# Substitutions in a nanobody against a TldD/E domain protein

The target is metalloprotease TldD/E N-terminal domain-containing protein: MRESPVSAARTAIGDHLRSLVYFTANGHDQIYLRSDLERGADVDRSAENERLGFPSMAAYGDSELGDYRFTVRAFSRGYVVRVIAGDRGAFATTDEMPISEFEEVATAIEKVLEEAR

The starting nanobody, numbered sequentially along its chain, is: EVQLVESGGGVVQPGGSLRLSCAASGFTVSDHIMSWVRQAPGKGPEWVSSILSVGGRTLYADSVKGRFTISRDNSKNTLYLQMNSLRPEDTALYYCARDYAPNSSGYFDYSSQGTLVTVSS

Co-folded model of the target and the binder:
């Protein structure tokens, strides 16, 4: 039985989970890809764009809305859910799924960030 | 030509230690996710550990956390797995791989032939 830091994400998201990517300001690694997708799916452009979140977070310092939690981007056939914590980040790409589940998805992504240290 | 050559397997008593090595040629190990995978007799492959290209961050299966340490030496282009506090259930063929997506269904670009680790009293 395979055990991994992505187990929580796969449990929370189920078959909707397409890909999971870990990143820093300097680069990224795809750490999960659903078996029906071609290598490299969802990664190159998304990873570049999501790394822009680090400077964006600085711009929102002291927001009246409180601390940053997570980012969701909606597309016609799926979503990106991103979490940034300090100098690290991760995002999941998903098929269509209920928006009500995104806090749980973000929590699972936070666990990936904790385990990748 | 990409090649991965592992070494360091053997027979050890429970509680013992072994260090596996995986020398790579044809590519730079630090540019890729590198993984260790094991396959116990009669079972399917089980992912053990990965070291990411980004920041050298490490990931471990729950069954080995705290006992195994993955590392790499970029000057020697070599991946390592330090295995401590070995248990009989760690008995398996261990191989290293240049991984495309760890924690997925498999390890696909390239893998080594494997080195046997046997833990028995």
């Amino acid at each position: 039985m395979r055990e991994s830091p992505v187990s929580a994400a796969r449990t929370a998201i189920g078959d909707h989970l397409r890909s999971l990517v870990y990143f820093t300001a300097n680069g990224h690694d795809q750490i999960y890809l659903r078996s029906d997708l071609e290598r490299g799916a969802d990664v190159d452009r998304s990873a570049e764009n999501e790394r822009l979140g680090f400077p964006s977070m600085a711009a929102y310092g002291d927001s009246e809305l409180g601390d940053y939690r997570f980012t969701v981007r909606a597309f016609s056939r799926g979503y990106v859910v991103r979490v940034i914590a300090g100098d690290r980040g991760a995002f999941a790409t998903t098929d269509e799924m209920p928006i009500s589940e995104f806090e749980e998805v973000a929590t699972a992504i936070e666990k990936v960030l904790e385990e990748a240290r | 030509e990409v090649q991965l050559v592992e070494s360091g397997g053997g027979v050890v008593q429970p509680g013992g230690s072994l260090r596996l090595s995986c020398a790579a040629s044809g590519f730079t190990v630090s540019d890729h996710i590198m993984s260790w995978v094991r396959q116990a007799p009669g079972k399917g492959p089980e992912w053990v550990s990965s070291i990411l290209s980004v920041g050298g961050r490490t990931l471990y299966a729950d069954s080995v956390k705290g006992r195994f340490t993955i590392s790499r030496d970029n000057s020697k282009n070599t991946l390592y797995l330090q295995m401590n506090s070995l248990r009989p259930e760690d008995t398996a063929l261990y191989y290293c791989a240049r991984d495309y997506a760890p924690n997925s269904s498999g390890y696909f670009d390239y893998s080594s032939q494997g080195t046997l680790v046997t833990v028995s009293s």

All structures and binding effects described here are computed, and none has been tested experimentally.

Mutant 1. Changing the binder's valine 54 to tyrosine and tyrosine 107 to asparagine is predicted to hurt binding. Val54 lies against target Tyr22, Thr24 and Gly27 through Asp29, while Tyr107 has no lasting contact. The mutant cannot be placed reliably on the target. A ring may be too bulky for the valine's niche, though either substitution could be responsible. The starting design remains the current lead.

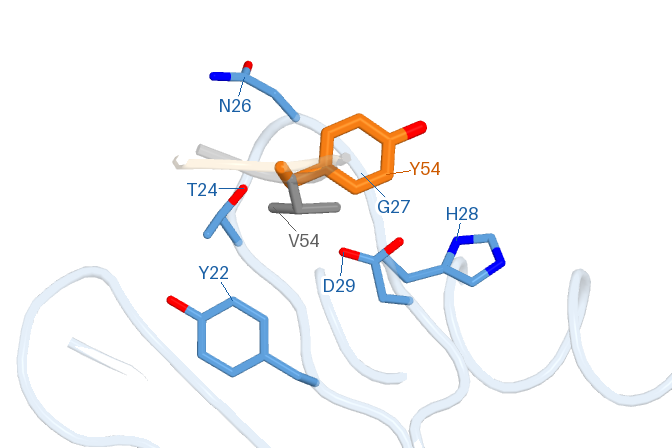
Valine 54 to tyrosine near target Tyr22, Thr24 and Asp29, with the old side chain gray, the new one orange and target residues blue. These views use one predicted model apiece and draw its polar contacts as dashes; the text counts only contacts that most of the models share.

Mutant 2. For leucine 59 to isoleucine with serine 104 to glycine, the computed result is a loss of binding relative to the current lead. Binder Leu59 rests on target Ala116, and binder Ser104 only grazes target Tyr32 and Leu33. No dependable complex emerges, so there are no new contacts to explain the loss.

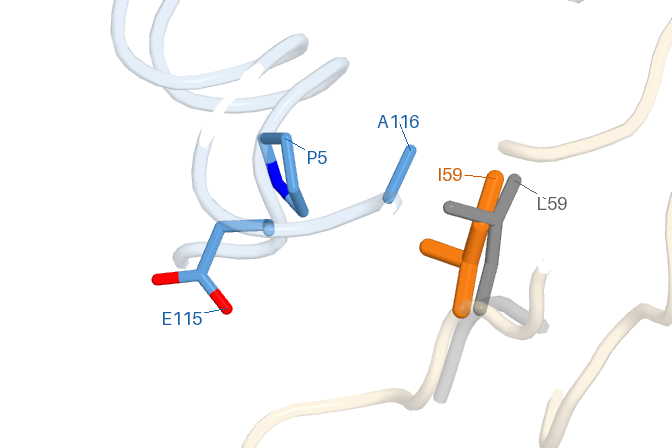
Leucine 59 to isoleucine beside target Pro5, Glu115 and Ala116.

Mutant 3. With glycine 55 to aspartate, arginine 57 to alanine and leucine 59 to tryptophan, the binder is expected to grip the target far better. Where Gly55 had no stable partner, Asp55 hydrogen-bonds to target Tyr22 and touches Thr24. Ala57 keeps only the arginine's contact with target Ala116, but removes a positive charge near target Arg88, plausibly easing repulsion. Trp59 extends beyond target Ala116 to Pro5, Ile31, Val112 and Glu115. The binder also shifts, and the credit cannot be divided. All three substitutions are carried forward.

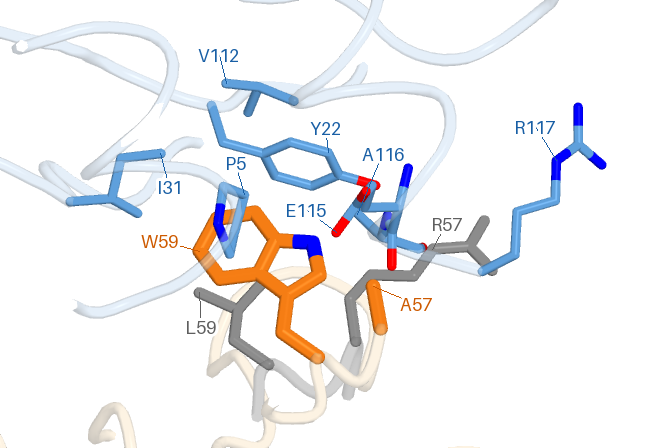
Arginine 57 to alanine and leucine 59 to tryptophan among target Pro5, Tyr22, Ile31 and Ala116.

Mutant 4. Changing isoleucine 33 to tryptophan and serine 104 to tryptophan seems to weaken modeled binding. Binder residue 33 trades target Asp29 for Ile31, and Trp104 reaches target Ser7. Elsewhere, new hydrogen bonds form, but binder Tyr100 loses its hold on target Arg39. The large rings may disturb more than they add, and neither is kept.

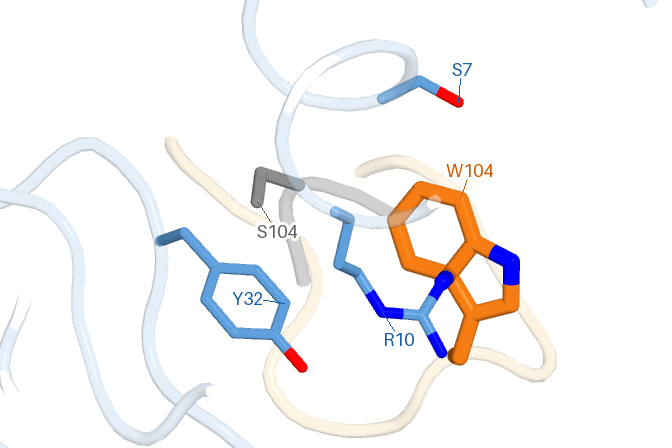
Serine 104 to tryptophan near target Ser7, Arg10 and Tyr32, with the old binder overlaid on the new pose.

Mutant 5. Pairing aspartate 55 to isoleucine with tryptophan 59 to leucine gives a predicted loss against the current lead. Ile55 touches target Tyr22, Gly27 and His28, but its hydrocarbon side chain cannot keep the hydrogen bond to Tyr22. Leu59 gives up target Ile31 and Val112, and the binder moves. Either the missing bond or the reduced packing could account for the result.

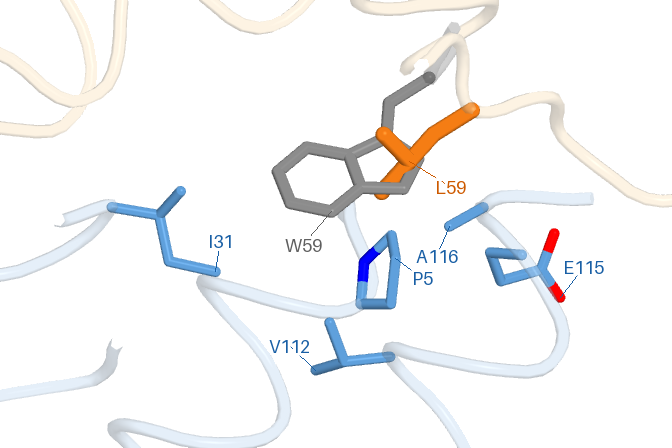
Tryptophan 59 to leucine among target Pro5, Ile31, Val112 and Ala116.

Mutant 6. With serine 53 to histidine and tyrosine 100 to glutamate, the binder is predicted to hold the target about as well as before. His53 keeps the backbone hydrogen bond to target Asp29 and adds a side-chain bond and packing there. Glu100, despite its complementary charge, only skims target Arg39, which the tyrosine both bonded to and lay against. A gain and a loss may cancel, and the current lead stands.

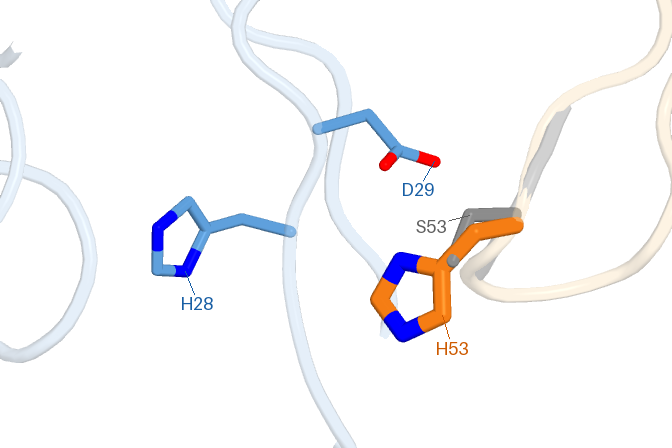
Serine 53 to histidine beside target His28 and Asp29.

Mutant 7. Changing tryptophan 59 to leucine and serine 104 to glycine is predicted to help binding. Leu59 retains target Pro5, Glu115 and Ala116 while releasing Ile31 and Val112, and Gly104 loses the serine's faint contacts. Binder Leu52 now reaches target Ile31, Ser53 regains a hydrogen bond to target Asp29, and Ala57 meets target Arg117. Both substitutions appear earlier in losing pairs, so their effects may depend on context, or their earlier partners may be at fault. This mutant becomes the current lead.

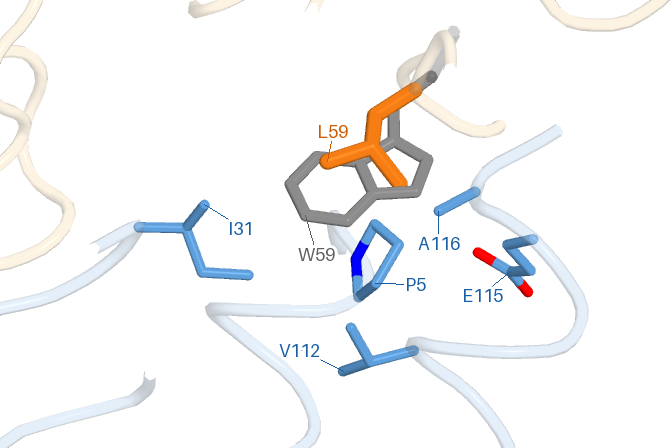
Tryptophan 59 to leucine with target Pro5, Ile31, Glu115 and Ala116.

Mutant 8. For leucine 52 to phenylalanine with leucine 59 to lysine, computed binding falls far below that of the current lead. Leu52 sits against target Tyr22 and Ile31, and Leu59 against target Pro5, Glu115 and Ala116. The mutant has no trustworthy bound arrangement. A rigid ring may crowd the first site, and a charge may suit the partly nonpolar second site poorly, even with target Glu115 nearby.

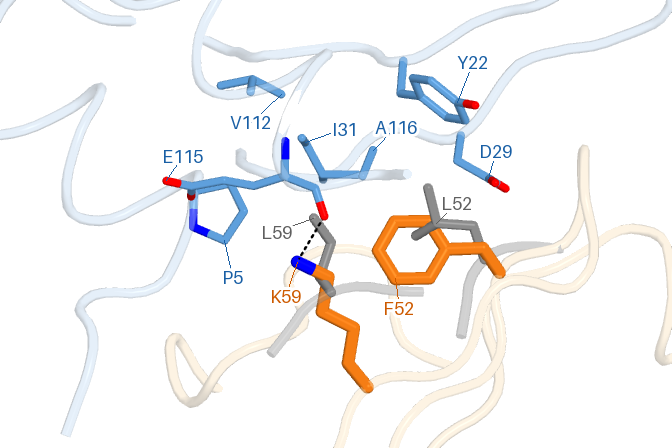
Leucine 52 to phenylalanine and leucine 59 to lysine among target Pro5, Tyr22, Ile31 and Glu115.

Mutant 9. With serine 53 to arginine, valine 54 to isoleucine and aspartate 55 to arginine, the expected grip is far worse. Arg53 forms a salt bridge with target Asp29, while Ile54 gains target Phe23 but loses the valine's packing against Thr24 and Asp29. Arg55 still bonds to target Tyr22 and pairs with target Asp87, yet lies near the like-charged Arg88. Binder Ala57 and Thr58 both let go of target Arg117. Repulsion and poorer fit may outweigh the new salt bridges.

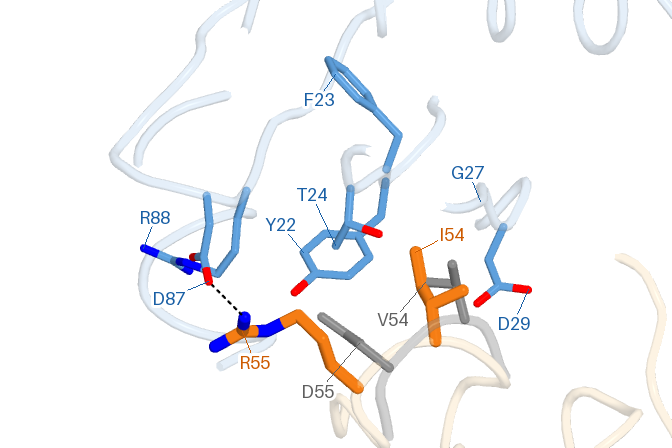
Valine 54 to isoleucine and aspartate 55 to arginine near target Tyr22, Thr24, Asp87 and Arg88.

Mutant 10. Changing aspartate 55 to lysine and glycine 104 to isoleucine seems to damage predicted binding severely. The aspartate that bonds to target Tyr22 is removed, a glycine without stable contacts gains bulk, and no convincing complex results. Positive charge near target Arg88 is again a suspect, although crowding at binder position 104 cannot be excluded.

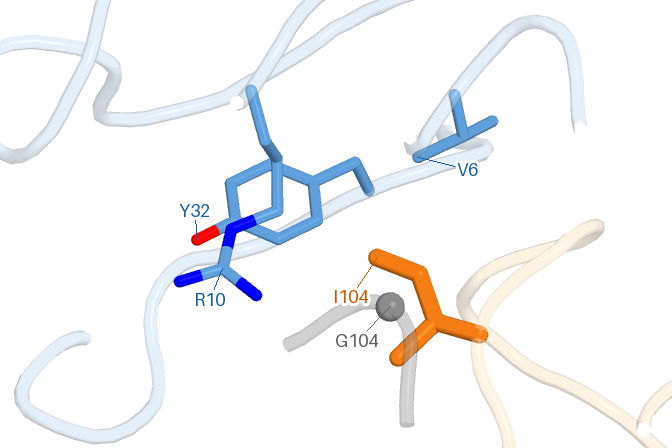
Glycine 104 to isoleucine near target Val6, Arg10 and Tyr32, with the mutant overlaid on the earlier design's pose.

Mutant 11. Combining leucine 59 to proline with tyrosine 100 to histidine produces a large loss in modeled binding. Pro59 touches the same target residues as the leucine, but binder Leu52 loses target Ile31, and Ala57 and Thr58 lose target Arg117. Proline restricts the backbone and lacks an amide hydrogen, so it may distort this strand. His100 also fails to keep the tyrosine's contact with target Arg39.

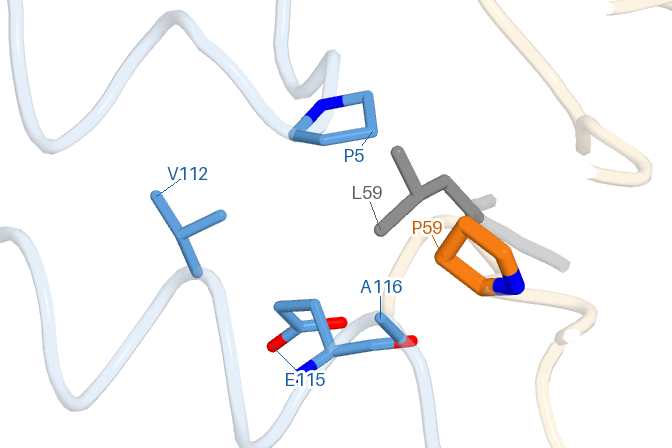
Leucine 59 to proline beside target Pro5, Val112, Glu115 and Ala116.

Mutant 12. With asparagine 103 to glycine and glycine 106 to aspartate, the binder is predicted to grip the target better. Asn103 leans on target Tyr32, whereas Gly103 makes a backbone-to-backbone hydrogen bond with target Ile31, perhaps because glycine lets the loop approach more closely. Asp106 has no persistent target contact, so any contribution is probably indirect. Binder Asp109 also gains a salt bridge with target Arg39. Both substitutions join the current lead.

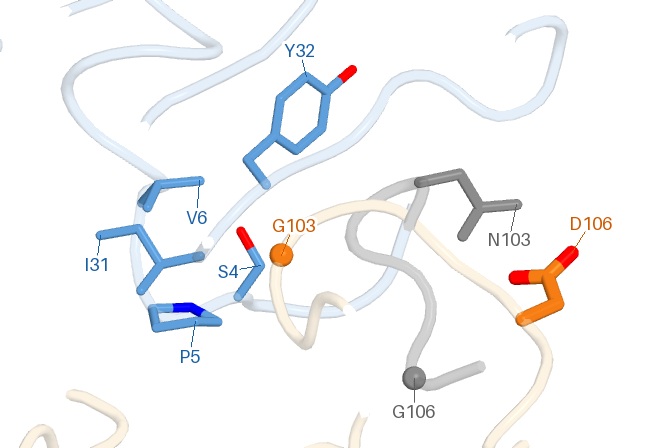
Asparagine 103 to glycine and glycine 106 to aspartate with target Val6, Ile31 and Tyr32, the old binder overlaid on the new pose.

Mutant 13. Changing valine 54 to histidine, alanine 57 to tyrosine and glycine 103 to isoleucine is expected to hurt binding greatly. His54 bonds to target Thr24 but forfeits the valine's contacts with Tyr22 and Asp29. Tyr57 reaches target Val112 and Glu115 while leaving Arg117, which also loses its bond to binder Thr58. Ile103 keeps the bond to target Ile31 and adds contacts with Val6, Tyr32 and Leu33. The additions apparently cannot replace what is displaced.

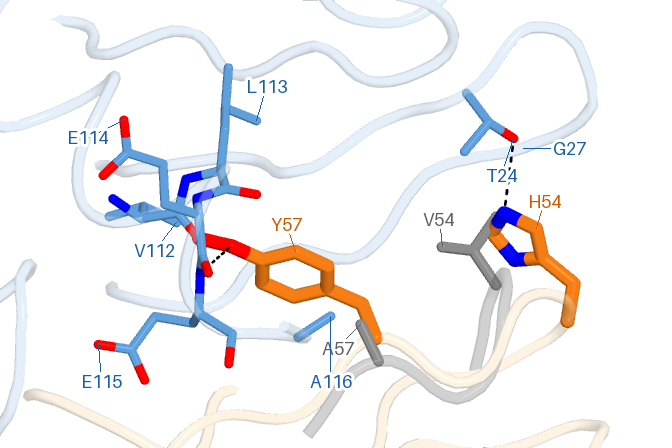
Valine 54 to histidine and alanine 57 to tyrosine near target Thr24, Gly27, Val112 and Ala116.

Mutant 14. For leucine 59 to isoleucine, tyrosine 100 to asparagine and proline 102 to threonine, the prediction is weaker binding than the current lead. Ile59 loses target Glu115. Asn100 bonds to target Arg39 but lacks the tyrosine's packing there and its bond to target Gly40. Thr102 leaves the proline's seat on target Pro5 and Ile31. Thinner packing at several sites is a plausible cause.

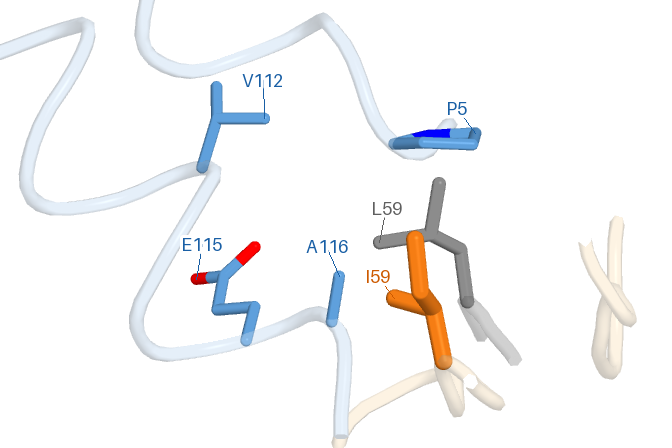
Leucine 59 to isoleucine with target Pro5, Val112, Glu115 and Ala116.

Mutant 15. With isoleucine 33 to tryptophan and alanine 57 to aspartate, the computed hold on the target is far weaker. Trp33 exchanges target Asp29 for Val6 and Ile31. Asp57 bonds to target Tyr22 but abandons Ala116 and Arg117. The binder shifts, and its Asp55 turns from target Tyr22 to Thr24 and Asn26. The nearby aspartates may compete for one partner, although Trp33 also appears in an earlier loss.

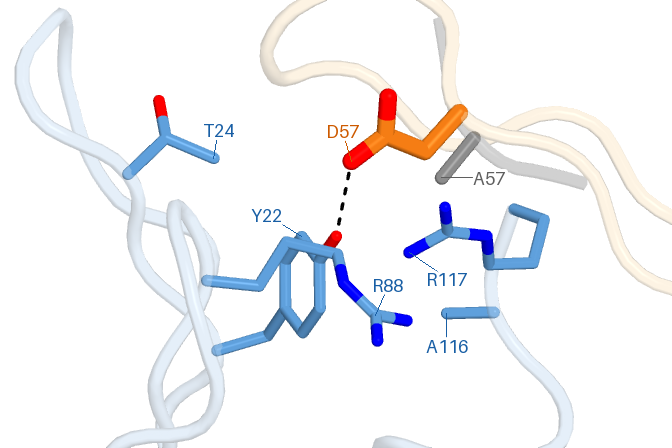
Alanine 57 to aspartate among target Tyr22, Arg88, Ala116 and Arg117.

Mutant 16. Changing aspartate 55 to asparagine and tyrosine 100 to aspartate seems to reduce predicted binding. Asn55 preserves the contacts with target Tyr22 and Thr24 but carries no charge. Asp100 only brushes target Gln30 and Arg39 and loses the bond to Gly40. Binder Ala101 and Gly103 also release target Tyr32 and Ile31, respectively. This suggests a loosened loop, though the missing charge at binder position 55 may matter too.

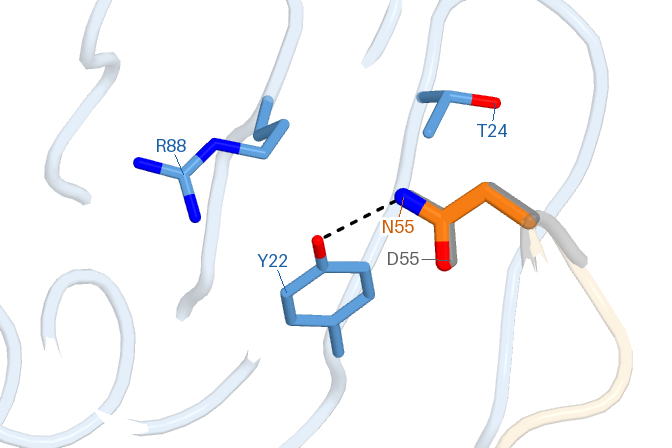
Aspartate 55 to asparagine beside target Tyr22, Thr24 and Arg88.

Mutant 17. Pairing alanine 57 to isoleucine with proline 102 to arginine gives a modeled loss relative to the current lead. Ile57 finds no partners beyond the alanine's. Arg102 leaves target Pro5 and Ile31 for Leu33 and the backbone of Ser35 and Leu37. Binder Ser53 and Asp55 lose their side-chain bonds to target Asp29 and Tyr22, respectively, so the larger residues may unsettle the existing fit.

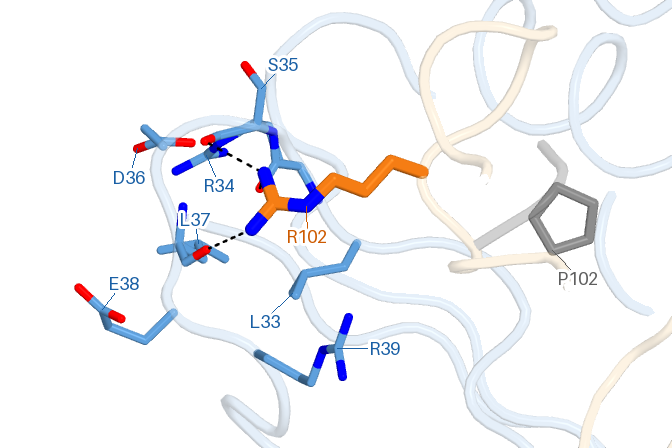
Proline 102 to arginine near target Leu33, Ser35 and Leu37, with the old binder overlaid on the new pose.

The best design overall is mutant 12, predicted to bind far better than the start, with moderate confidence in its modeled interface. It carries glycine 55 to aspartate, arginine 57 to alanine, asparagine 103 to glycine, serine 104 to glycine and glycine 106 to aspartate, with leucine restored at position 59.

Its sequence is: EVQLVESGGGVVQPGGSLRLSCAASGFTVSDHIMSWVRQAPGKGPEWVSSILSVDGATLYADSVKGRFTISRDNSKNTLYLQMNSLRPEDTALYYCARDYAPGGSDYFDYSSQGTLVTVSS

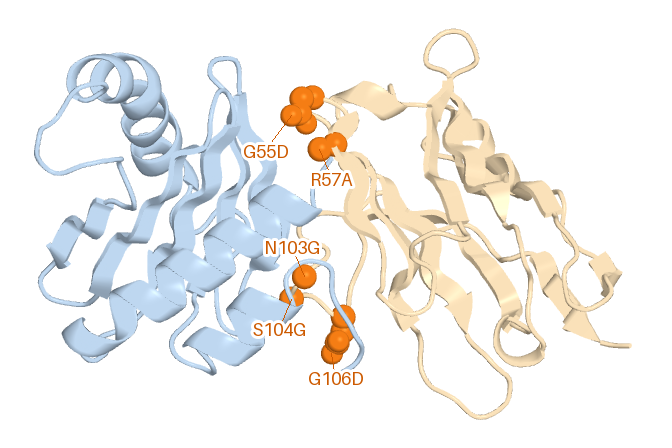
The final complex, with the target pale blue, the binder pale orange and side chains that differ from the start as orange spheres.

Because every mutant combines substitutions, preferences at single positions are inferences. Around target Tyr22 through Ile31, the predictions favor modest aliphatic side chains at binder positions 33, 52 and 54, with the backbone of residues 53 and 54 bonded to target Asp29. They favor aspartate at 55, bonded to target Tyr22, and a small alanine at 57, beside the backbone bond from binder Thr58 to target Arg117. At 59, leucine suffices to cover target Pro5, Glu115 and Ala116, though tryptophan also fits.

In the binder's long loop, the predictions favor Tyr100 against target Arg39, Pro102 against target Pro5 and Ile31, and flexible glycines at 103 and 104. Salt bridges from binder Lys65 to target Glu115 and binder Asp109 to target Arg39 round out the interface. The predictions generally disfavor positive charge near target Arg88, rings at binder positions 33, 52 and 54, isoleucine, lysine or proline at 59, and new contacts bought at the expense of established backbone hydrogen bonds.